Designing a minibinder against a Burkholderia monooxygenase family protein

An arginine on one of the target's helices stood out at this site, contacting both the side chains and the backbone of a 77-residue minibinder. The target was an antibiotic biosynthesis monooxygenase family protein from Burkholderia. All the structures and binding outcomes described here were computed, not measured.

Target sequence: MRAQPTRKVRPGIDAGIVSIALRGGSCRAEKPAMIFEIAQIEIQENGEPGFERAVAEAKPLIERAPGCHGLHLYRGIEQPSRYRLMVQWESVERHDAFRQTADFQRWRELAGPFFVGPPSVEHVREV

Starting binder: QLLNFKSEEEFFRYAASLFKAGKETEFYQASERFLIRIIRENPGMTYDEALEVFEETASKYLSEEAVEEVMAFLNAA

The predicted pose of the binder on its target:
């Protein structure tokens, strides 16, 4: 039986490392690899204005989550009832932590009634 | 508003009828409302814990296909 002990602090990822490089008037902090959550969401016909209002109401709830760097909603041009919700997170762990909060529950309460099926979710990283 | 059903059994029998009838949007939306109600009635329960309870109970009443589809919906984003 060889369980490795879990260290309390991860090397190089925590906020302490992020603060190292800032001097001289520009931020040179080494960023953790940022990710984008991309959710493709189909919305019921005629529900689009209500959905857009729901996302606008939810935006501050999501953007205040630790590790969230922005939320933007895009409406399809070819398929106007299909949307892309794009949320920038510092990590998957930050996104997972948000899912355990009352703010996430409020997001689902606000927006979920407009979905016609399961959102298709993926995470991407800039290369 | 939130009190459509007296029990999990009553809800899942209704949900099964929606799925069988091909009313997928109604099936998903009703399921989300029921999950949120479970969470509200159990303040210490996390979202993932509520999903586990939902899935275990749903498996008693819904087909494997219906369970797979609703859990994908509830787990999304």
């Amino acid at each position: 039986m060889r369980a490795q002990p879990t260290r309390k602090v991860r090397p190089g990822i925590d906020a302490g490392i992020v603060s190292i490089a800032l001097r001289g008037g520009s931020c040179r902090a080494e960023k953790p690899a940022m990710i984008f959550e991309i959710a493709q969401i189909e919305i019921q016909e005629n529900g689009e204005p209500g959905f857009e209002r729901a996302v606008a109401e939810a935006k501050p709830l999501i953007e205040r989550a630790p590790g969230c760097h922005g939320l933007h909603l895009y409406r399809g041009i070819e398929q106007p009832s299909r949307y892309r919700l794009m949320v920038q997170w510092e990590s998957v762990e930050r996104h997972d932590a948000f899912r355990q909060t009352a703010d996430f529950q409020r997001w689902r309460e606000l927006a979920g009634p407009f979905f016609v099926g399961p959102p298709s979710v993926e995470h991407v990283r800039e290369v | 508003q939130l009190l459509n059903f007296k029990s999990e059994e009553e809800f899942f029998r209704y949900a099964a009828s929606l799925f069988k009838a091909g009313k997928e949007t109604e099936f998903y939306q009703a399921s989300e409302r029921f999950l949120i109600r479970i969470i509200r009635e159990n303040p210490g329960m996390t979202y993932d814990e509520a999903l586990e309870v939902f899935e275990e109970t749903a498996s008693k009443y819904l087909s494997e296909e219906a369970v797979e589809e609703v859990m994908a919906f509830l787990n999304a984003a």

That arginine, R108, lay in a helical stretch with the target's Q100, F104, Q105 and E109, followed by a loop running through F115 to P119. The binder's second helix tracked along these features, its third reached Q100 and F104, and its C-terminal end met R108 and the loop. Each mutant was compared with the parent, meaning the best design up to that point.

The first mutant, R40W, replaced a second-helix arginine that formed a salt bridge with the target's E109. It was predicted to diminish binding. No reliable pose emerged, but tryptophan cannot supply a positive charge, so losing the ion pair was a plausible cause.

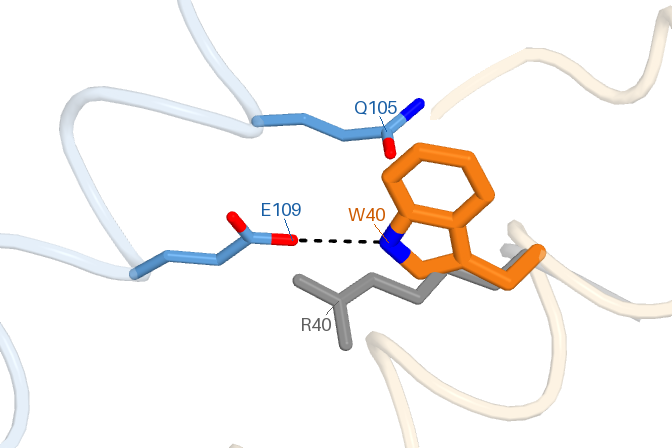
R40W near the target's Q105 and E109, with the old side chain gray, the new one orange and target residues blue. The close-ups each come from a single predicted structure, whose polar contacts are dashed; the discussion ignores those that don't recur across predictions.

E32Y and A76Q came together. The binder's E32 lay against R108 in a salt bridge, while A76, in the tail, touched the target's P119 and hydrogen-bonded to R108 through its backbone. The calculation disfavored the pair and could not place the binder with confidence. Removing the acid may have mattered, though neither edit was tested alone.

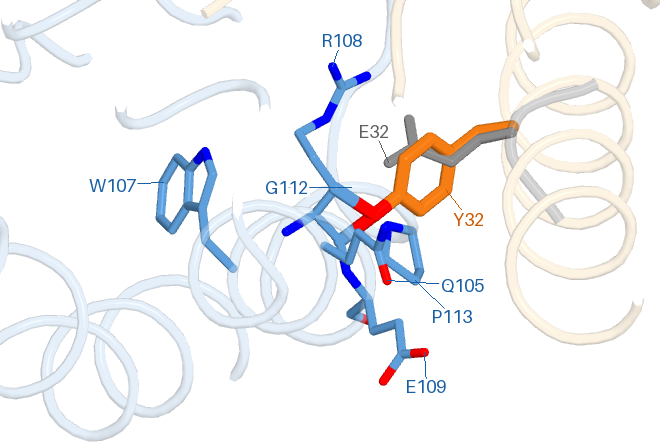
E32Y with the target's Q105, W107, R108, E109, G112 and P113.

Next were I36W, at a second-helix residue resting on the target's E109, and Y47D, at a third-helix residue that contacted F104 and made a backbone hydrogen bond to Q100. Predicted affinity decreased, and the binding mode was uncertain. Crowding by tryptophan or loss of the aromatic contact could each have contributed.

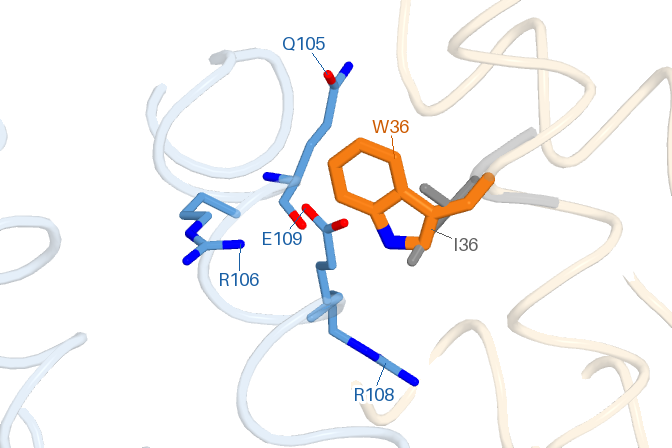
I36W, overlaid on the parent's pose, with the target's Q105, R106, R108 and E109.

A77M changed the binder's C-terminal residue, which only grazed the target's E37, F104, W107, R108 and V121. This edit was predicted to boost binding and was carried forward. Methionine nestled against A39, I41, W107, P119 and V121, and its backbone hydrogen-bonded to H95. The binder's Y47 and N75 also picked up contacts with R99. The long, flexible side chain probably filled a hydrophobic pocket that alanine had left mostly empty.

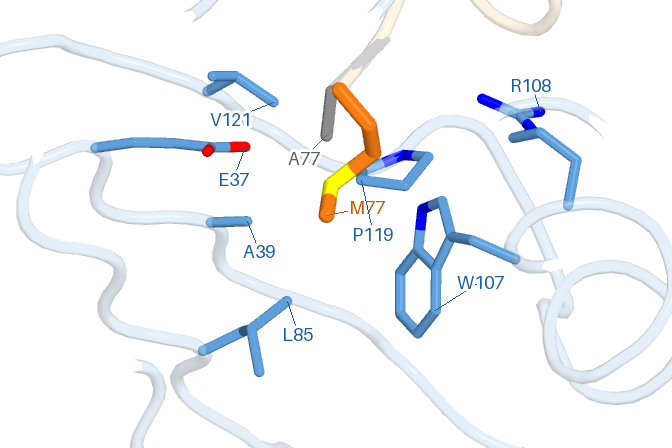
A77M among the target's E37, A39, L85, W107, R108, P119 and V121.

In the second helix, Q29H replaced a glutamine that leaned on the target's P113 and hydrogen-bonded to the backbone of P113 and F115. Predicted affinity increased greatly, making this the new parent. Histidine kept the P113 contact but bonded to the backbone of G112 and F115. Its compact, rigid ring may have presented polar groups at a better angle for the end of the target helix.

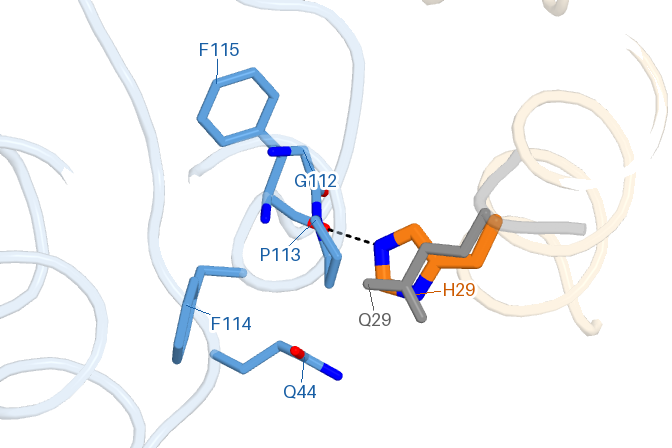
Q29H beside the target's Q44 and G112 through F115.

A72V and A76L enlarged a fourth-helix alanine touching the target's P118 and the tail alanine touching P119 and R108. Together they were predicted to destabilize the complex severely. V72 stayed on P118, and L76 kept its contacts while reaching P118 and V121, but the binder's T46 lost touch with Q100. Extra bulk may have shifted the binder despite the added local packing.

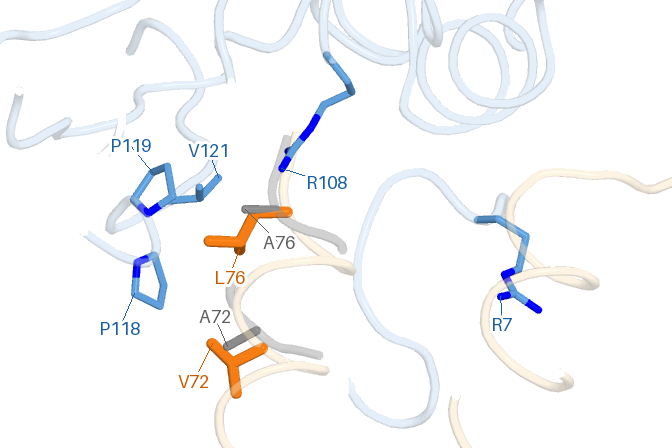
A72V and A76L with the target's R7, R108, P118, P119 and V121.

A30L and I39L both fell in the second helix, where A30 had no consistent target contact and I39 rested on Q105. The mutant was a better predicted binder, and both edits were kept. L30 still had no regular partner and L39 still met Q105, so the contacts did not explain the gain. Leucine suits helices better than isoleucine does, but neither edit could be credited individually.

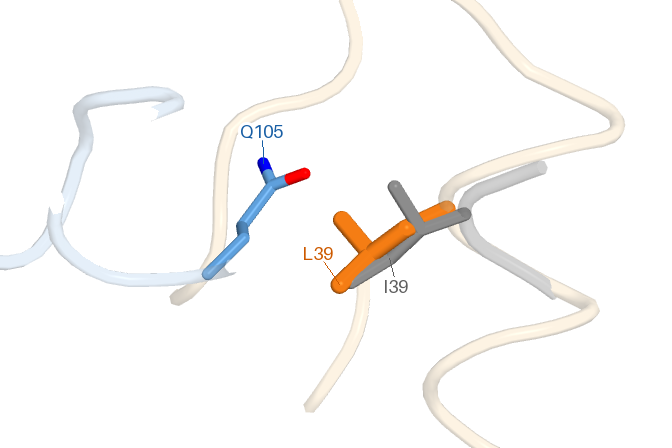
I39L next to the target's Q105.

L74F altered a fourth-helix leucine that merely brushed the target's R99 and R108. The calculation strongly disfavored it. Phenylalanine engaged them no more closely, while the binder's T46 lost Q100 and its M77 lost V121. The ring perhaps disturbed how the binder's own helices fitted together.

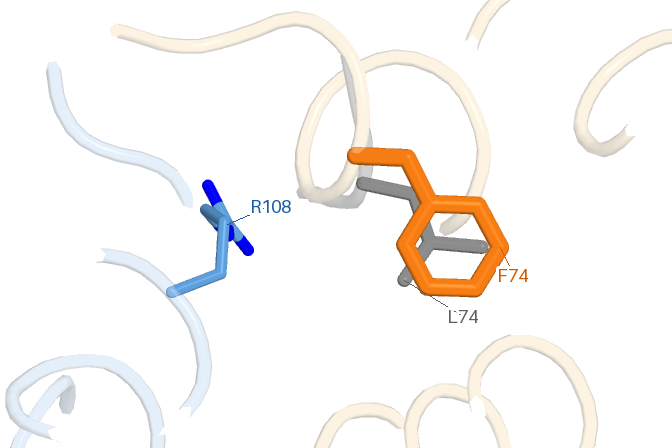
L74F near the target's R108.

L39F put a ring in place of the leucine lying against the target's Q105. This was a poorer predicted binder. F39 still touched Q105, and the backbone of the binder's M77 gained a hydrogen bond to R99, leaving no obvious explanation in the contacts.

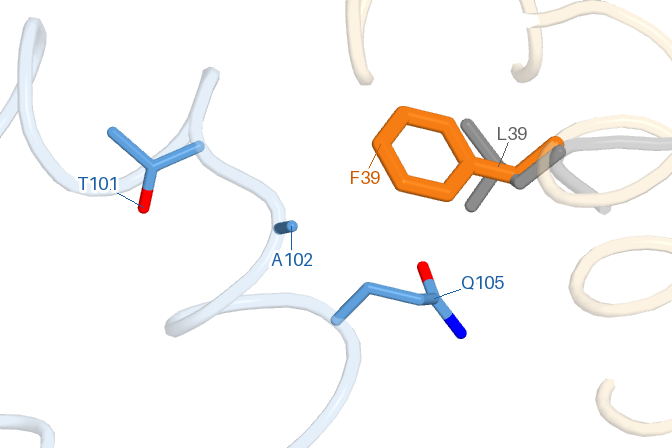
L39F with the target's T101, A102 and Q105, the parent overlaid on the mutant's pose.

H29Y exchanged the histidine that contacted the target's P113 and bonded to the backbone of G112 and F115. Predicted affinity fell sharply. Tyrosine kept P113 but neither hydrogen bond, and the binder also lost T25's contacts with V116 and R40's salt bridge with E109. Histidine's advantage thus seemed to lie in its size and ring nitrogens more than in aromaticity.

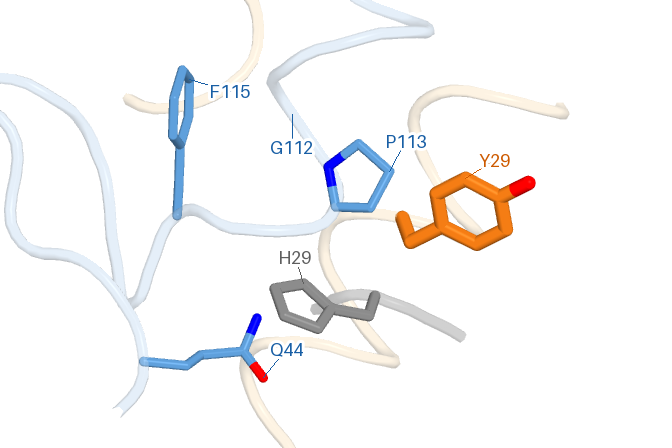
H29Y with the target's Q44, G112, P113 and F115.

Y47M was paired with L74Q. The tyrosine lay on the target's Q100 and F104, with a backbone bond to Q100, and the leucine skimmed R99 and R108. The combination was predicted to diminish binding. M47 kept the old contacts and added R108, which also gained a bond to Q74's backbone. However, the binder's E32 stopped packing on R108, D48 lost a salt bridge with R99, and A72 left P118. The new contacts apparently did not repay those losses.

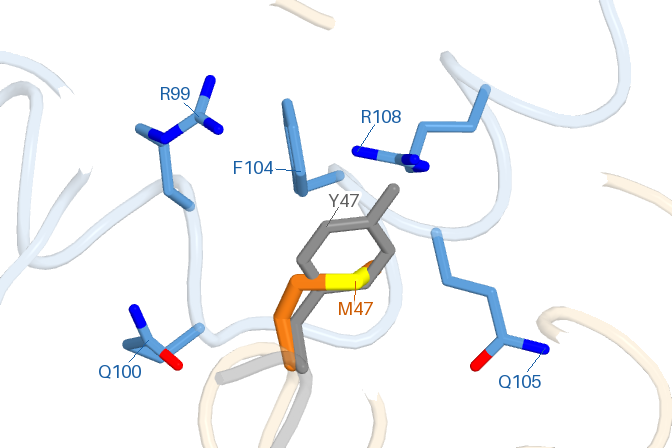
Y47M with the target's R99, Q100, F104, Q105 and R108.

Y47D returned with A76E, placing acids where the binder had met Q100 and F104, and R108 and P119, respectively. This mutant was a far poorer predicted binder, with no dependable pose. Charges beside the nonpolar F104 and P119 could have been costly to bury, though the two effects could not be separated.

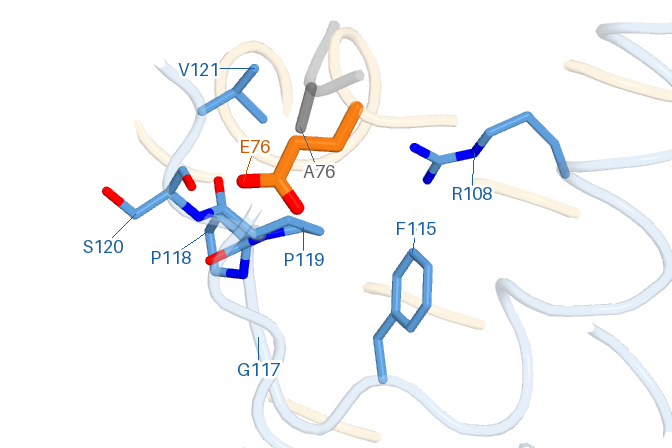
A76E, overlaid on the parent's pose, with the target's R108, F115 and G117 through V121.

H29Q restored glutamine in place of the histidine bonded to the target's G112 and F115. Predicted affinity decreased. The hydrogen bond to G112 moved back to P113, supporting the idea that the geometry of these backbone bonds mattered.

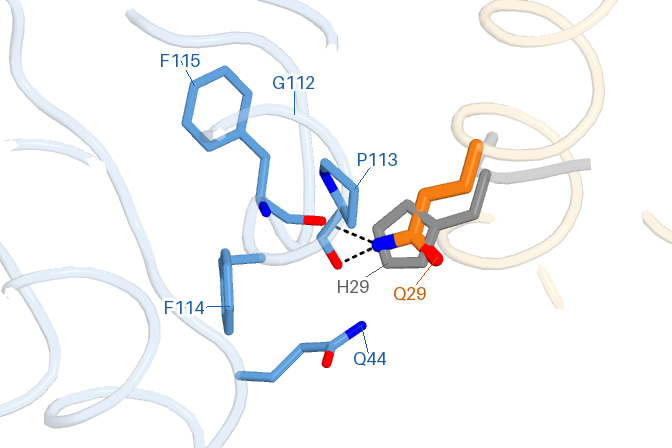
H29Q beside the target's Q44 and G112 through F115.

M77I swapped out the methionine that sat among the target's A39, I41, W107, F115, P119 and V121 and bonded to H95. The change was predicted to destabilize the complex. Isoleucine added E37 but no longer packed against W107 or F115, and its backbone bonded to W107 and R108 instead of H95. A shorter, branched chain probably could not fill the pocket in the same way.

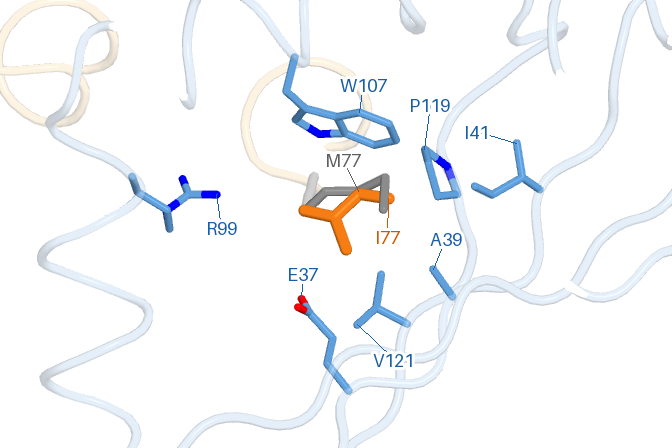
M77I among the target's E37, A39, I41, R99, W107, P119 and V121.

R40P and D48E changed the partner of the target's E109 and a third-helix aspartate that paired with R99 and hydrogen-bonded to Q100. They were heavily disfavored by the calculation. P40 had no lasting target contact, E48 merely touched Q100, and the binder's T46 lost Q100. Both salt bridges were gone, and proline may also have distorted the helix.

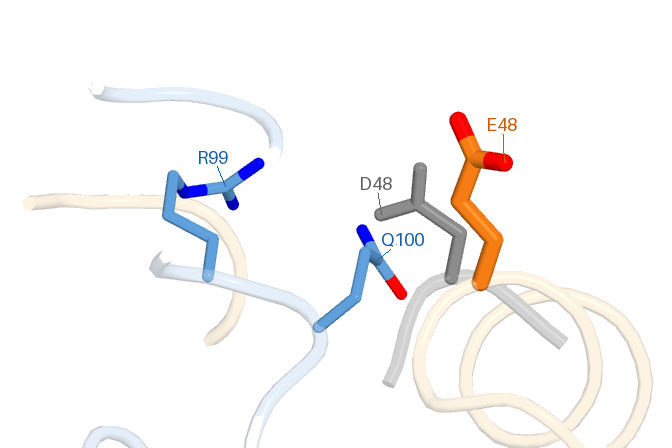
D48E with the target's R99 and Q100.

A76S added a hydroxyl to the tail alanine that touched the target's P119 and bonded to R108 through its backbone. Predicted affinity was essentially unchanged, so the parent stayed. Serine made an extra hydrogen bond to R108, while the binder's A72 lost P118, and these may have canceled out.

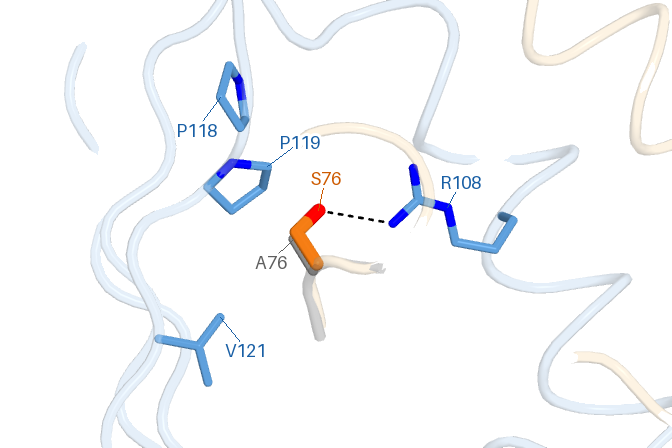
A76S with the target's R108, P118, P119 and V121.

The best design carried Q29H, A30L, I39L and A77M. It had a confidently modelled interface and was a far better predicted binder than the starting design.

Final binder: QLLNFKSEEEFFRYAASLFKAGKETEFYHLSERFLIRILRENPGMTYDEALEVFEETASKYLSEEAVEEVMAFLNAM

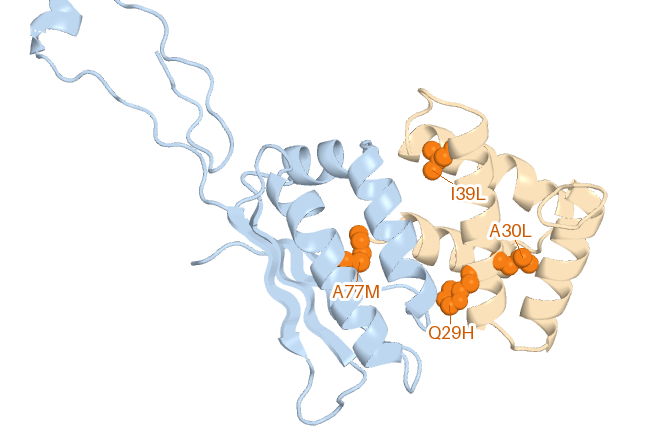
The final complex, with the target pale blue, the binder pale orange and side chains differing from the start shown as orange spheres.

For this target, the predictions favored a long, flexible hydrophobic residue at binder position 77, filling the pocket by W107, and histidine at 29, bonding to the backbone of G112 and F115. Leucine at 39, introduced alongside L30, suited Q105 better than phenylalanine did. The best design also retained charged partners, with E32 for R108, R40 for E109 and D48 for R99, although only position 40 was edited alone. Its aromatic Y47 covered F104, while Y28 and F73, never varied, lay on the target's loop around P118.

The calculations argued against large rings at binder positions 29, 39, 40 and 74, and against isoleucine at 77. Evidence from paired edits also favored keeping 72 and 76 small, with serine tolerated at 76, and avoiding aspartate at 47 or proline at 40.